A binder for this site on the LamG domain-containing protein had to cope with mixed chemistry: β-strands carrying aromatic and aliphatic side chains among charged ones, and loops combining polar and nonpolar groups. Burying greasy surface is generally favorable, but a polar group stripped of water needs a new partner.

The target sequence was: MEFWVKKDKIQWNDGLIEVLVNLTSKNKNGSIFIVKDSDNKLKFFHVLLGKGRTNVELDVSDLSSSETHHIAATWSVSKKETALYIDGGKKIAKSKIKY

The starting binder, a nanobody, was: QVQLVESGGGLVQAGGSLRLSCAASGFTISNHPIYWYRQAPGKEREWVAAINKGGDRARYADSVKGRFTISRDNAKNTVYLQMNSLKPEDTAVYYCNVLFITEDDPLEDYWGQGTQVTVSA

The two are predicted to dock like this:
């Protein structure tokens, strides 16, 4: 999935929580979140009820709030990998699927 | 059990001041940002102010900037909202809120019961 965070919509270094994506399946089997957490990290995680969660994170405290930023998050069962990308890959984090 | 209890609301004339308190129990606020919201009759709940866990960064809705001040006292496990230069449009029930990101349920929020603020013309 990918989306843009427009300039002046978010403060990347304020220590406050901002939920960017919150998707819960209709049967509540799983949820997907992209969140700027209080530690000033952007976190992408998937919660599978009864199985656990997989997450990846990037420090975003240095992003300018006066600029528009591109966020992409990927999930690959075949690669057993989750990934988070900022601004076309200027910041990248990857994590193995843990369940 | 996580609880938030608001207090300090009341009736005040326009131009007056009130200080709201949000007392937390069942968790330690020092690790969490805390939020104030308000809801006027017939309107949706709206964000008012927020303070980071360290207390050094605060944010305000445009409608209250310069009039309201959020602060925290981690030793008392309490957050405050100082409301000055009150206007009739500030009349609402005021709520404090915390949002938890946990391993099992990454988006759990908790709300207090609210405290009524009424500002007469």

Residues are numbered sequentially along each chain, not by an antibody scheme. All structures and outcomes here were computed predictions, and none was tested by experiment. Each variant was made from the parent, meaning the best design up to that point, and compared with it.

The first variant was R59E/D104G. R59, in CDR2, lay against target Q11 and L16, while D104, in CDR3, had no stable partner. Next to the parent, the variant was predicted to bind worse, and it was dropped. E59 still touched target L16 but sat near the like charge of D14, and binder R57 traded its hydrogen bond to the target N13 backbone for one to Q11. Charge repulsion was a plausible cause, though the glycine may have contributed.

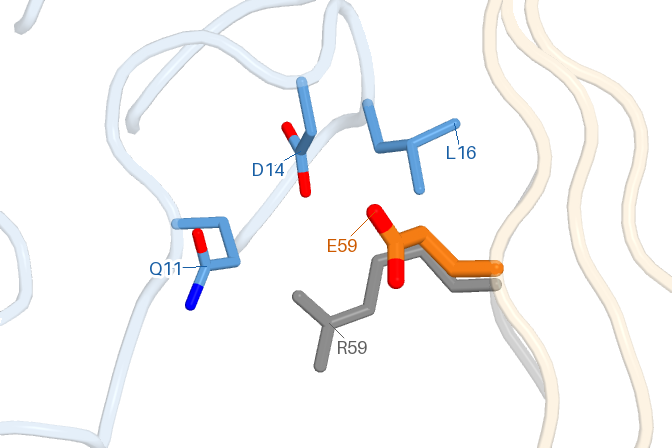
Binder edit R59E is shown with target Q11, D14 and L16, with the old side chain gray, the new one orange and target residues blue. Throughout, dashed lines are the polar contacts of just the one model drawn; a bond that most other predictions lack is treated as absent in the text.

In N52K/T102D, the original N52 rested on target G15, and the T102 backbone hydrogen-bonded to target R53. The modelled complex was likely far looser than the parent's. The binder could not be placed reliably, so there were no contacts to explain the loss.

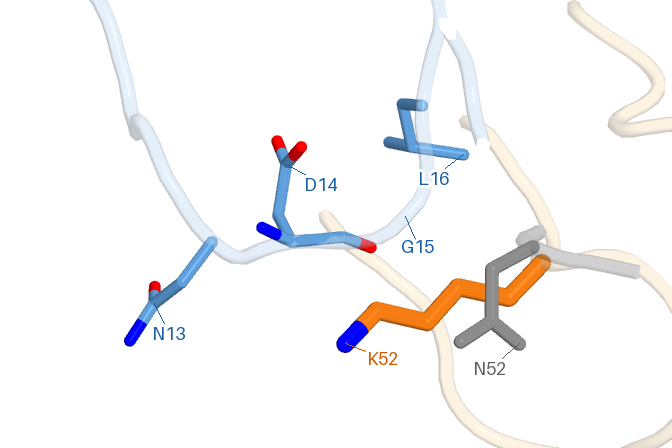
Binder edit N52K is shown beside target N13, D14, G15 and L16.

L99K/E103I/D105T/P106L changed only CDR3. L99 had touched target I17, E103 target R53, and P106 target F33, F45 and V47; D105 had no lasting contact. The predicted effect was to improve binding, and this variant became the parent. I103 spread across target F45, R53, T54 and N55 and made a backbone hydrogen bond to R53. K99 and L106 kept their predecessors' partners, and T105 stayed free. Better coverage of the nonpolar surface around target F45 probably helped, but no edit was tested alone.

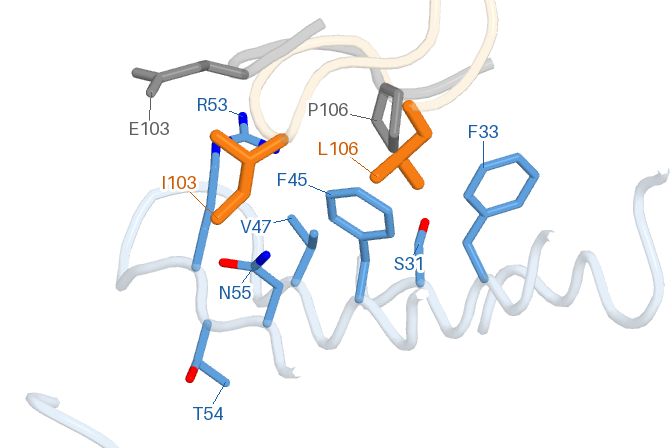
Binder edits E103I/P106L are shown with target F33, F45, V47, R53, T54 and N55.

Next came P33V/R59K/I101V/L106I. In the new parent, P33 touched target I17 and S38, and R59 lay on target L16 and formed a salt bridge with D14. I101 nestled among target I17, F33, V35, D37 and F45, while L106 covered target F33, F45 and V47. After these edits, the binder was predicted to hold on far more loosely. V101 no longer reached target F33 or V35, K59 lacked the salt bridge, and V33 shifted to target L16, although I106 kept the same partners. Even conservative edits could apparently spoil the fit when combined.

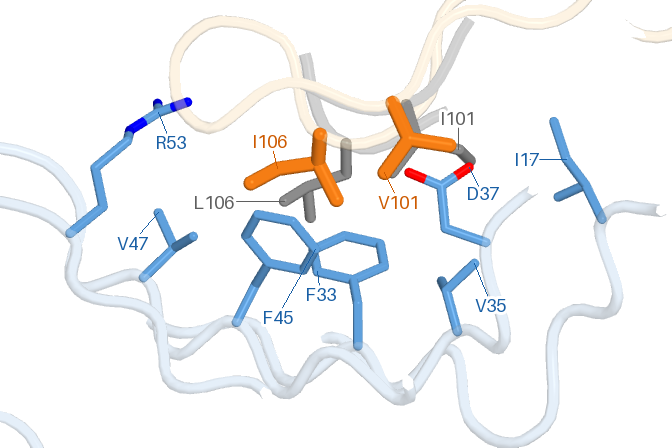
Binder edits I101V/L106I are shown with target I17, F33, V35, D37, F45 and V47.

N31V/R57P/I101T altered the same isoleucine, along with N31, which grazed target S38, and R57, which touched target D14 and hydrogen-bonded to the N13 backbone. Predicted recognition of the target was far poorer than in the parent. Neither V31 nor P57 held a contact. T101 hydrogen-bonded to target D37 but gave up F33, V35 and F45, suggesting that a polar bond was poor compensation for nonpolar packing.

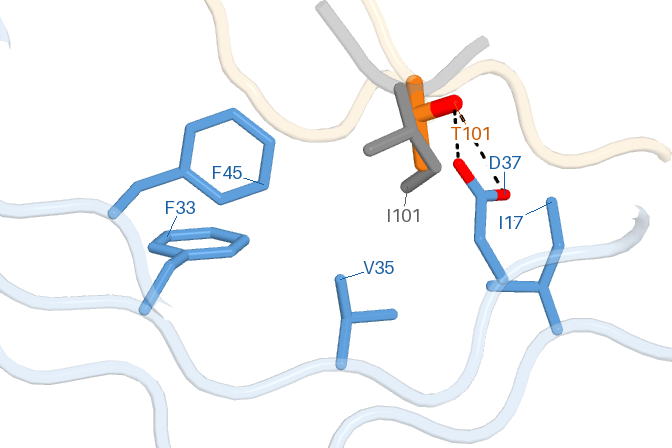
Binder edit I101T is shown among target I17, F33, V35, D37 and F45.

In I51P/K53T/R57H/D104G, binder I51 and K53 had only brushed target L16 and S38, respectively. R57 had held target N13 and D14, and D104 by now made a salt bridge and a backbone hydrogen bond with target R53. Compared with the parent, the variant was predicted to bind far worse. No dependable binding arrangement emerged. Proline, lacking an amide hydrogen, may have disturbed the strand entering CDR2, but that was conjecture.

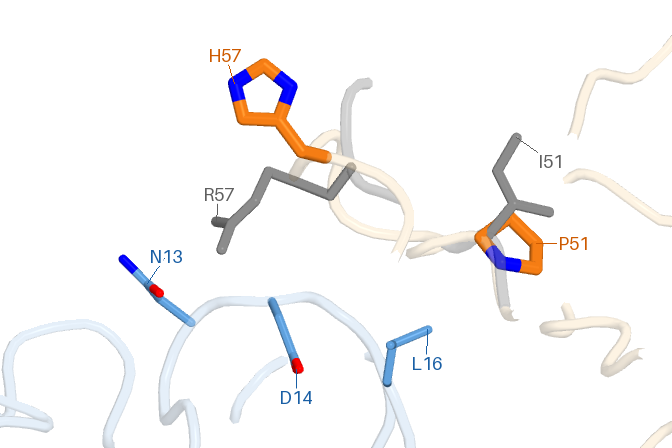
Binder edits I51P/R57H, laid onto the parent's pose, are shown with target N13, D14 and L16.

A50F/R59L replaced residues that both rested on target L16, with R59 also paired to target D14. The resulting complex was expected to be far looser than the parent's. Its geometry was uncertain, so crowding by the phenylalanine and loss of the charge pair remained only possibilities.

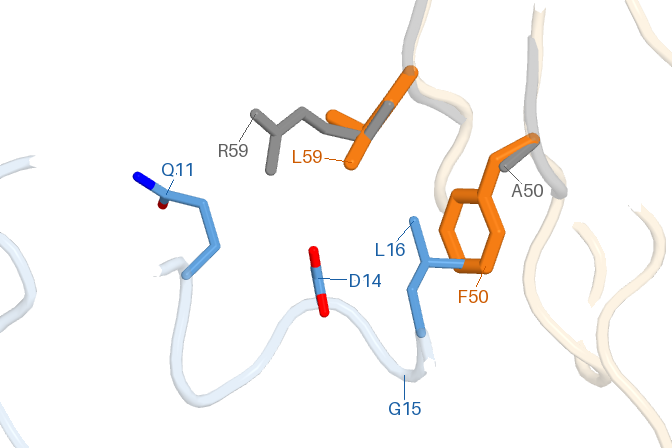
Binder edits A50F/R59L, superimposed on the parent's pose, are shown with target Q11, D14, G15 and L16.

I51V/I101T changed one isoleucine at the fringe of target L16 and another seated against target I17, F33, V35, D37 and F45. The computed effect was to reduce binding. T101 again hydrogen-bonded to target D37 while losing F33, V35 and F45, and binder I103 also came off target F45. Since V51 kept the same marginal contact, the threonine was the likelier cause.

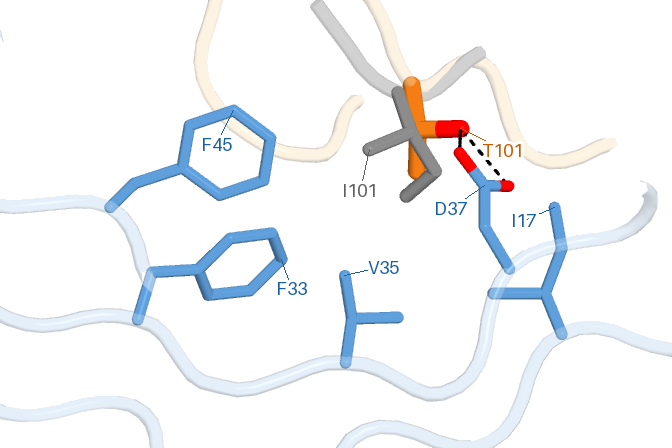
Binder edit I101T is shown facing target I17, F33, V35, D37 and F45.

I51F/I103K/D104N combined that fringe position with I103, which lay across target F45, R53, T54 and N55, and D104, the salt-bridge partner of target R53. After these edits, the modelled grip on the target was far looser. F51 remained peripheral. K103 and N104 kept their backbone hydrogen bonds to target R53, but the packing and the salt bridge disappeared, so backbone bonding alone seemed insufficient here.

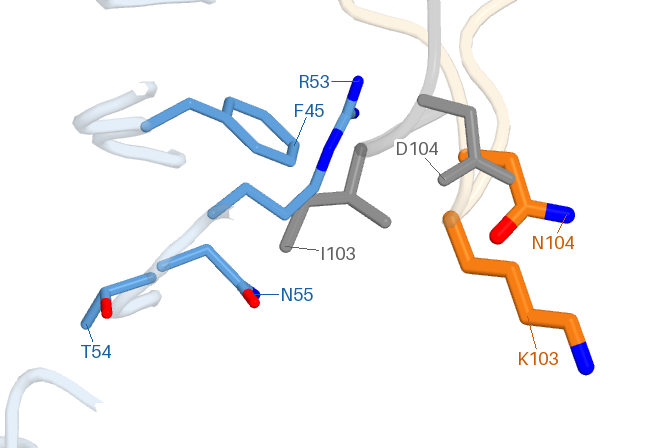
Binder edits I103K/D104N are shown with target F45, R53, T54 and N55.

In N52K/T102M/D104W, N52 had sat on target G15, T102 had skimmed target F45, and D104 had paired with target R53. Recognition was predicted to be far poorer than in the parent, and no trustworthy contacts could be read. Both variants carrying N52K ended this way, hinting that lysine fitted badly against the target loop, although both also changed binder position 102.

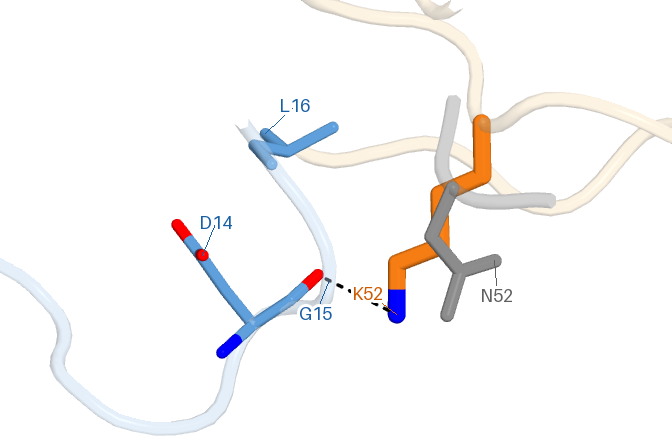
Binder edit N52K is shown next to target D14, G15 and L16.

R57K/T102S exchanged the arginine lying against target N13 and D14 and the threonine at the edge of target F45. Next to the parent, this variant was predicted to bind better, and it was carried forward. K57 preserved the hydrogen bond to the target N13 backbone and the contact with D14, while S102 still only skimmed target F45. The contacts did not explain the gain.

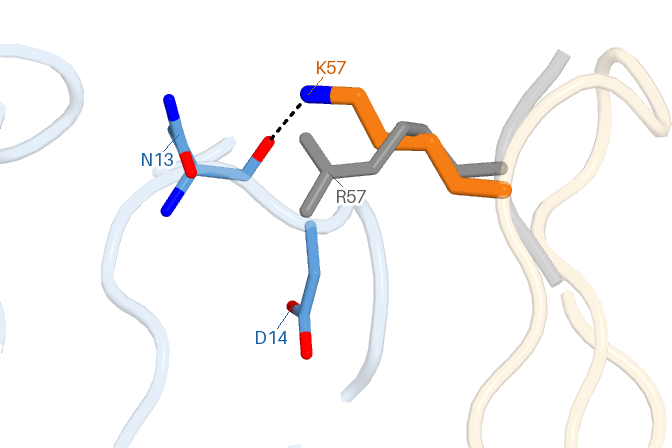
Binder edit R57K is shown with target N13 and D14.

K57Y/I103W put aromatic rings in place of that hydrogen-bonding lysine and the isoleucine spanning target F45, R53, T54 and N55. The computed complex was likely looser than the parent's. Y57 touched target D14 and L16 but lost the bond to N13, and W103 kept its other partners but left target F45. The rings probably had the wrong shape to reproduce those interactions.

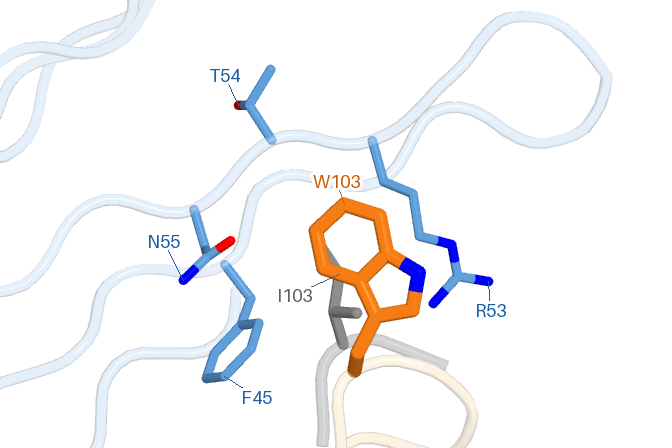
Binder edit I103W is shown against target F45, R53, T54 and N55.

In Y35M/I101N, the CDR1 tyrosine had hydrogen-bonded to the target I17 backbone, and I101 had occupied its largely nonpolar seat beside target D37. The predicted effect was a large reduction in binding. M35 made no persistent contact, N101 had only a hydrogen bond to target D37, and binder I103 lost much of its packing. As with threonine, a polar residue at 101 appeared to satisfy the aspartate at the expense of the surrounding hydrophobic surface, though losing the tyrosine may have mattered too.

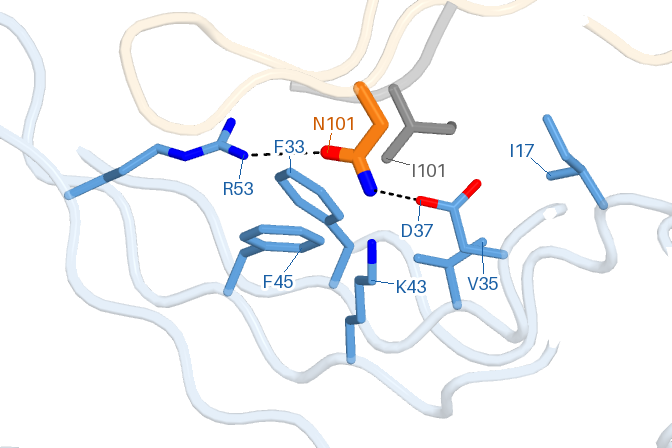
Binder edit I101N is shown with target I17, F33, V35, D37 and F45.

A50G/I103L/D104E followed. A50 had rested on target L16, I103 had covered target F45, R53, T54 and N55, and the backbones of both I103 and D104 had bonded to target R53. After these edits, the binder was predicted to hold on more tightly, and it became the parent. L103 kept its partners apart from target N55, and the backbone bonds survived. G50 scarcely reached target L16, but binder Y35 now leaned on it. Removing the methyl group may have let that leucine settle differently, although the credit could not be divided among the edits.

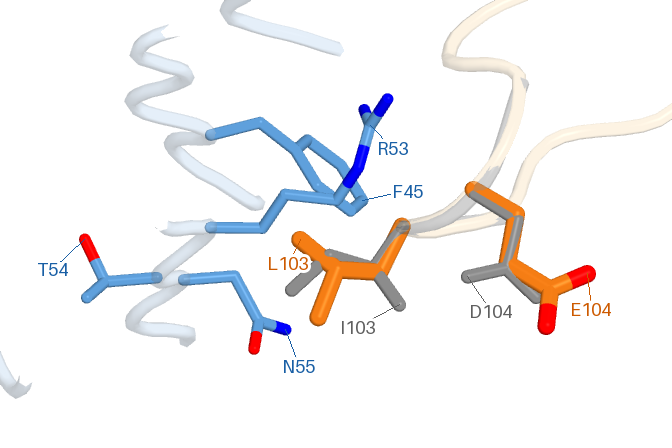
Binder edits I103L/D104E are shown beside target F45, R53, T54 and N55.

R59F/I101N/L106K/L107V changed R59, then touching target Q11, D14 and L16, and the aliphatic CDR3 residues gathered around target F33. Predicted recognition was far poorer than in the parent. The binder had no well-defined placement, but putting an amide and a charge where nonpolar side chains had covered target F33 and F45 was a plausible cost.

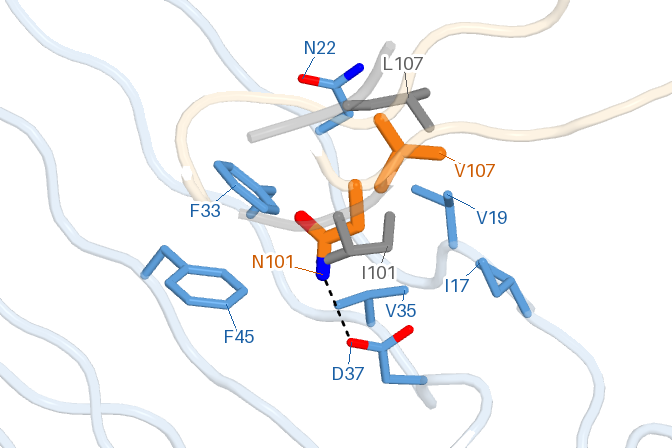
Binder edits I101N/L107V are shown with target I17, V19, N22, F33, V35, D37 and F45.

In P33I/Y35V/L106A, P33 had touched target L16, I17 and S38, Y35 had engaged target L16 and the I17 backbone, and L106 had covered target F33, F45 and V47. Relative to the parent, the variant was predicted to bind far worse. V35 fell out of contact, I33 lost target L16, and A106 lost target V47. Binder I101 and L103 also slipped off target F33 and F45, respectively, suggesting that neighboring contacts depended on one another.

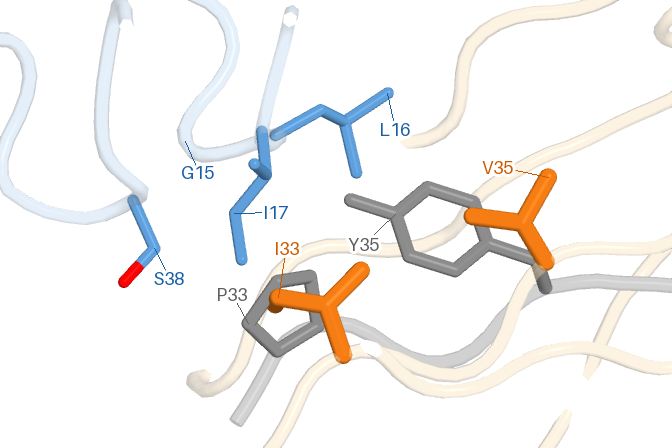
Binder edits P33I/Y35V are shown with target G15, L16, I17 and S38.

K57N/R59N/I101W/L103W replaced the basic residues flanking target D14 and the aliphatic pair that met at target F45. The modelled complex was likely far looser than the parent's. N57 kept the lysine's contacts, and N59 hydrogen-bonded to target D14 but left Q11 and L16. W101 retained only target V35 and F45, and W103 only target R53. Binder E104 lost its backbone bond, and L106 lifted off target F45 and V47, as though the tryptophans were too bulky for CDR3 to lie flat.

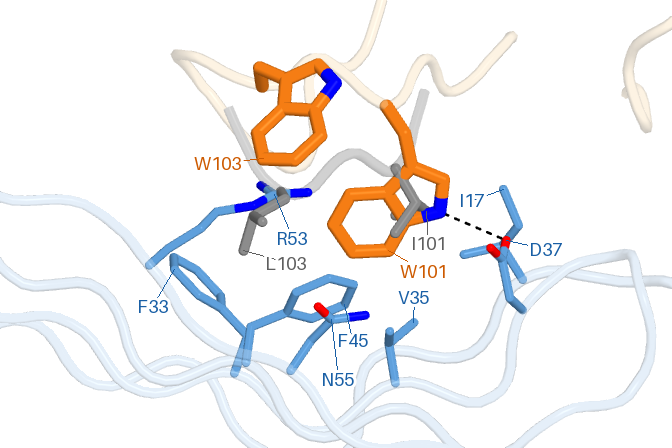
Binder edits I101W/L103W are shown with target I17, F33, V35, D37, F45 and R53.

In Y35Q/I51L/K57P/L106I, Y35 and K57 had bonded to the target backbone at I17 and N13, I51 had grazed target L16, and L106 had covered target F33, F45 and V47. After these edits, the binder was expected to hold on far more loosely. Q35, L51 and I106 preserved their contacts, but P57 made none, I101 lost target F33, and L103 lost its backbone bond to target R53. Proline's inability to donate a hydrogen bond may have contributed, as in the earlier variant with P57.

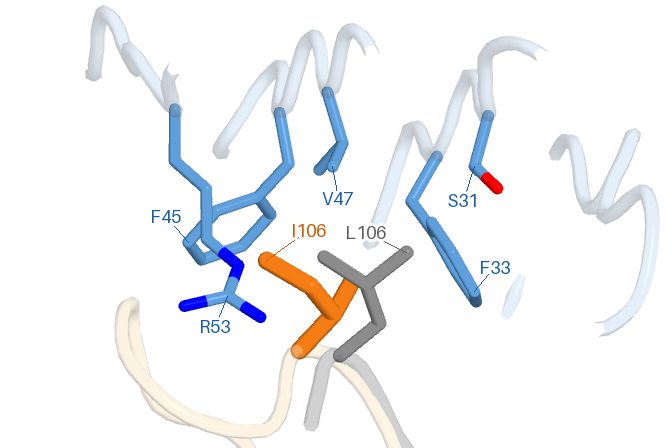
Binder edit L106I is shown with target S31, F33, F45, V47 and R53.

The best design overall was therefore the parent produced by A50G/I103L/D104E. Relative to the start it carried A50G/R57K/L99K/T102S/E103L/D104E/D105T/P106L, and it was predicted to bind far better, with a confidently modelled interface.

Its sequence was: QVQLVESGGGLVQAGGSLRLSCAASGFTISNHPIYWYRQAPGKEREWVAGINKGGDKARYADSVKGRFTISRDNAKNTVYLQMNSLKPEDTAVYYCNVKFISLETLLEDYWGQGTQVTVSA

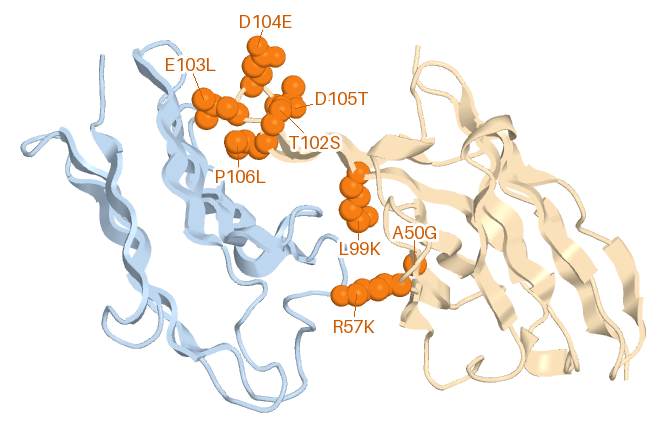
The whole final complex is shown with the target pale blue, the binder pale orange and side chains that differ from the start as orange spheres.

Taken together, the predictions favored medium-sized aliphatic side chains in CDR3 over the target's strands. Binder I101 sat among target I17, F33, V35, D37 and F45, leucine or isoleucine at 103 reached target F45, and L106 covered target F33, F45 and V47, with binder L107 alongside. The backbones of 103 and 104 fastened this loop to target R53, and every parent kept an acidic residue at 104.

Against the target's loops, the favored binder kept P33 and N52, a small residue at 50, Y35 bonded to the target I17 backbone, lysine or arginine at 57 bonded to the target N13 backbone, and R59 near target D14. Because edits always came in groups, these preferences remained inferences. The predictions argued most consistently against polar, smaller or much larger residues at 101, and also against tryptophan or lysine at 103, lysine at 52, proline at 57, an acid at 59, and side chains at 35 unable to donate a hydrogen bond.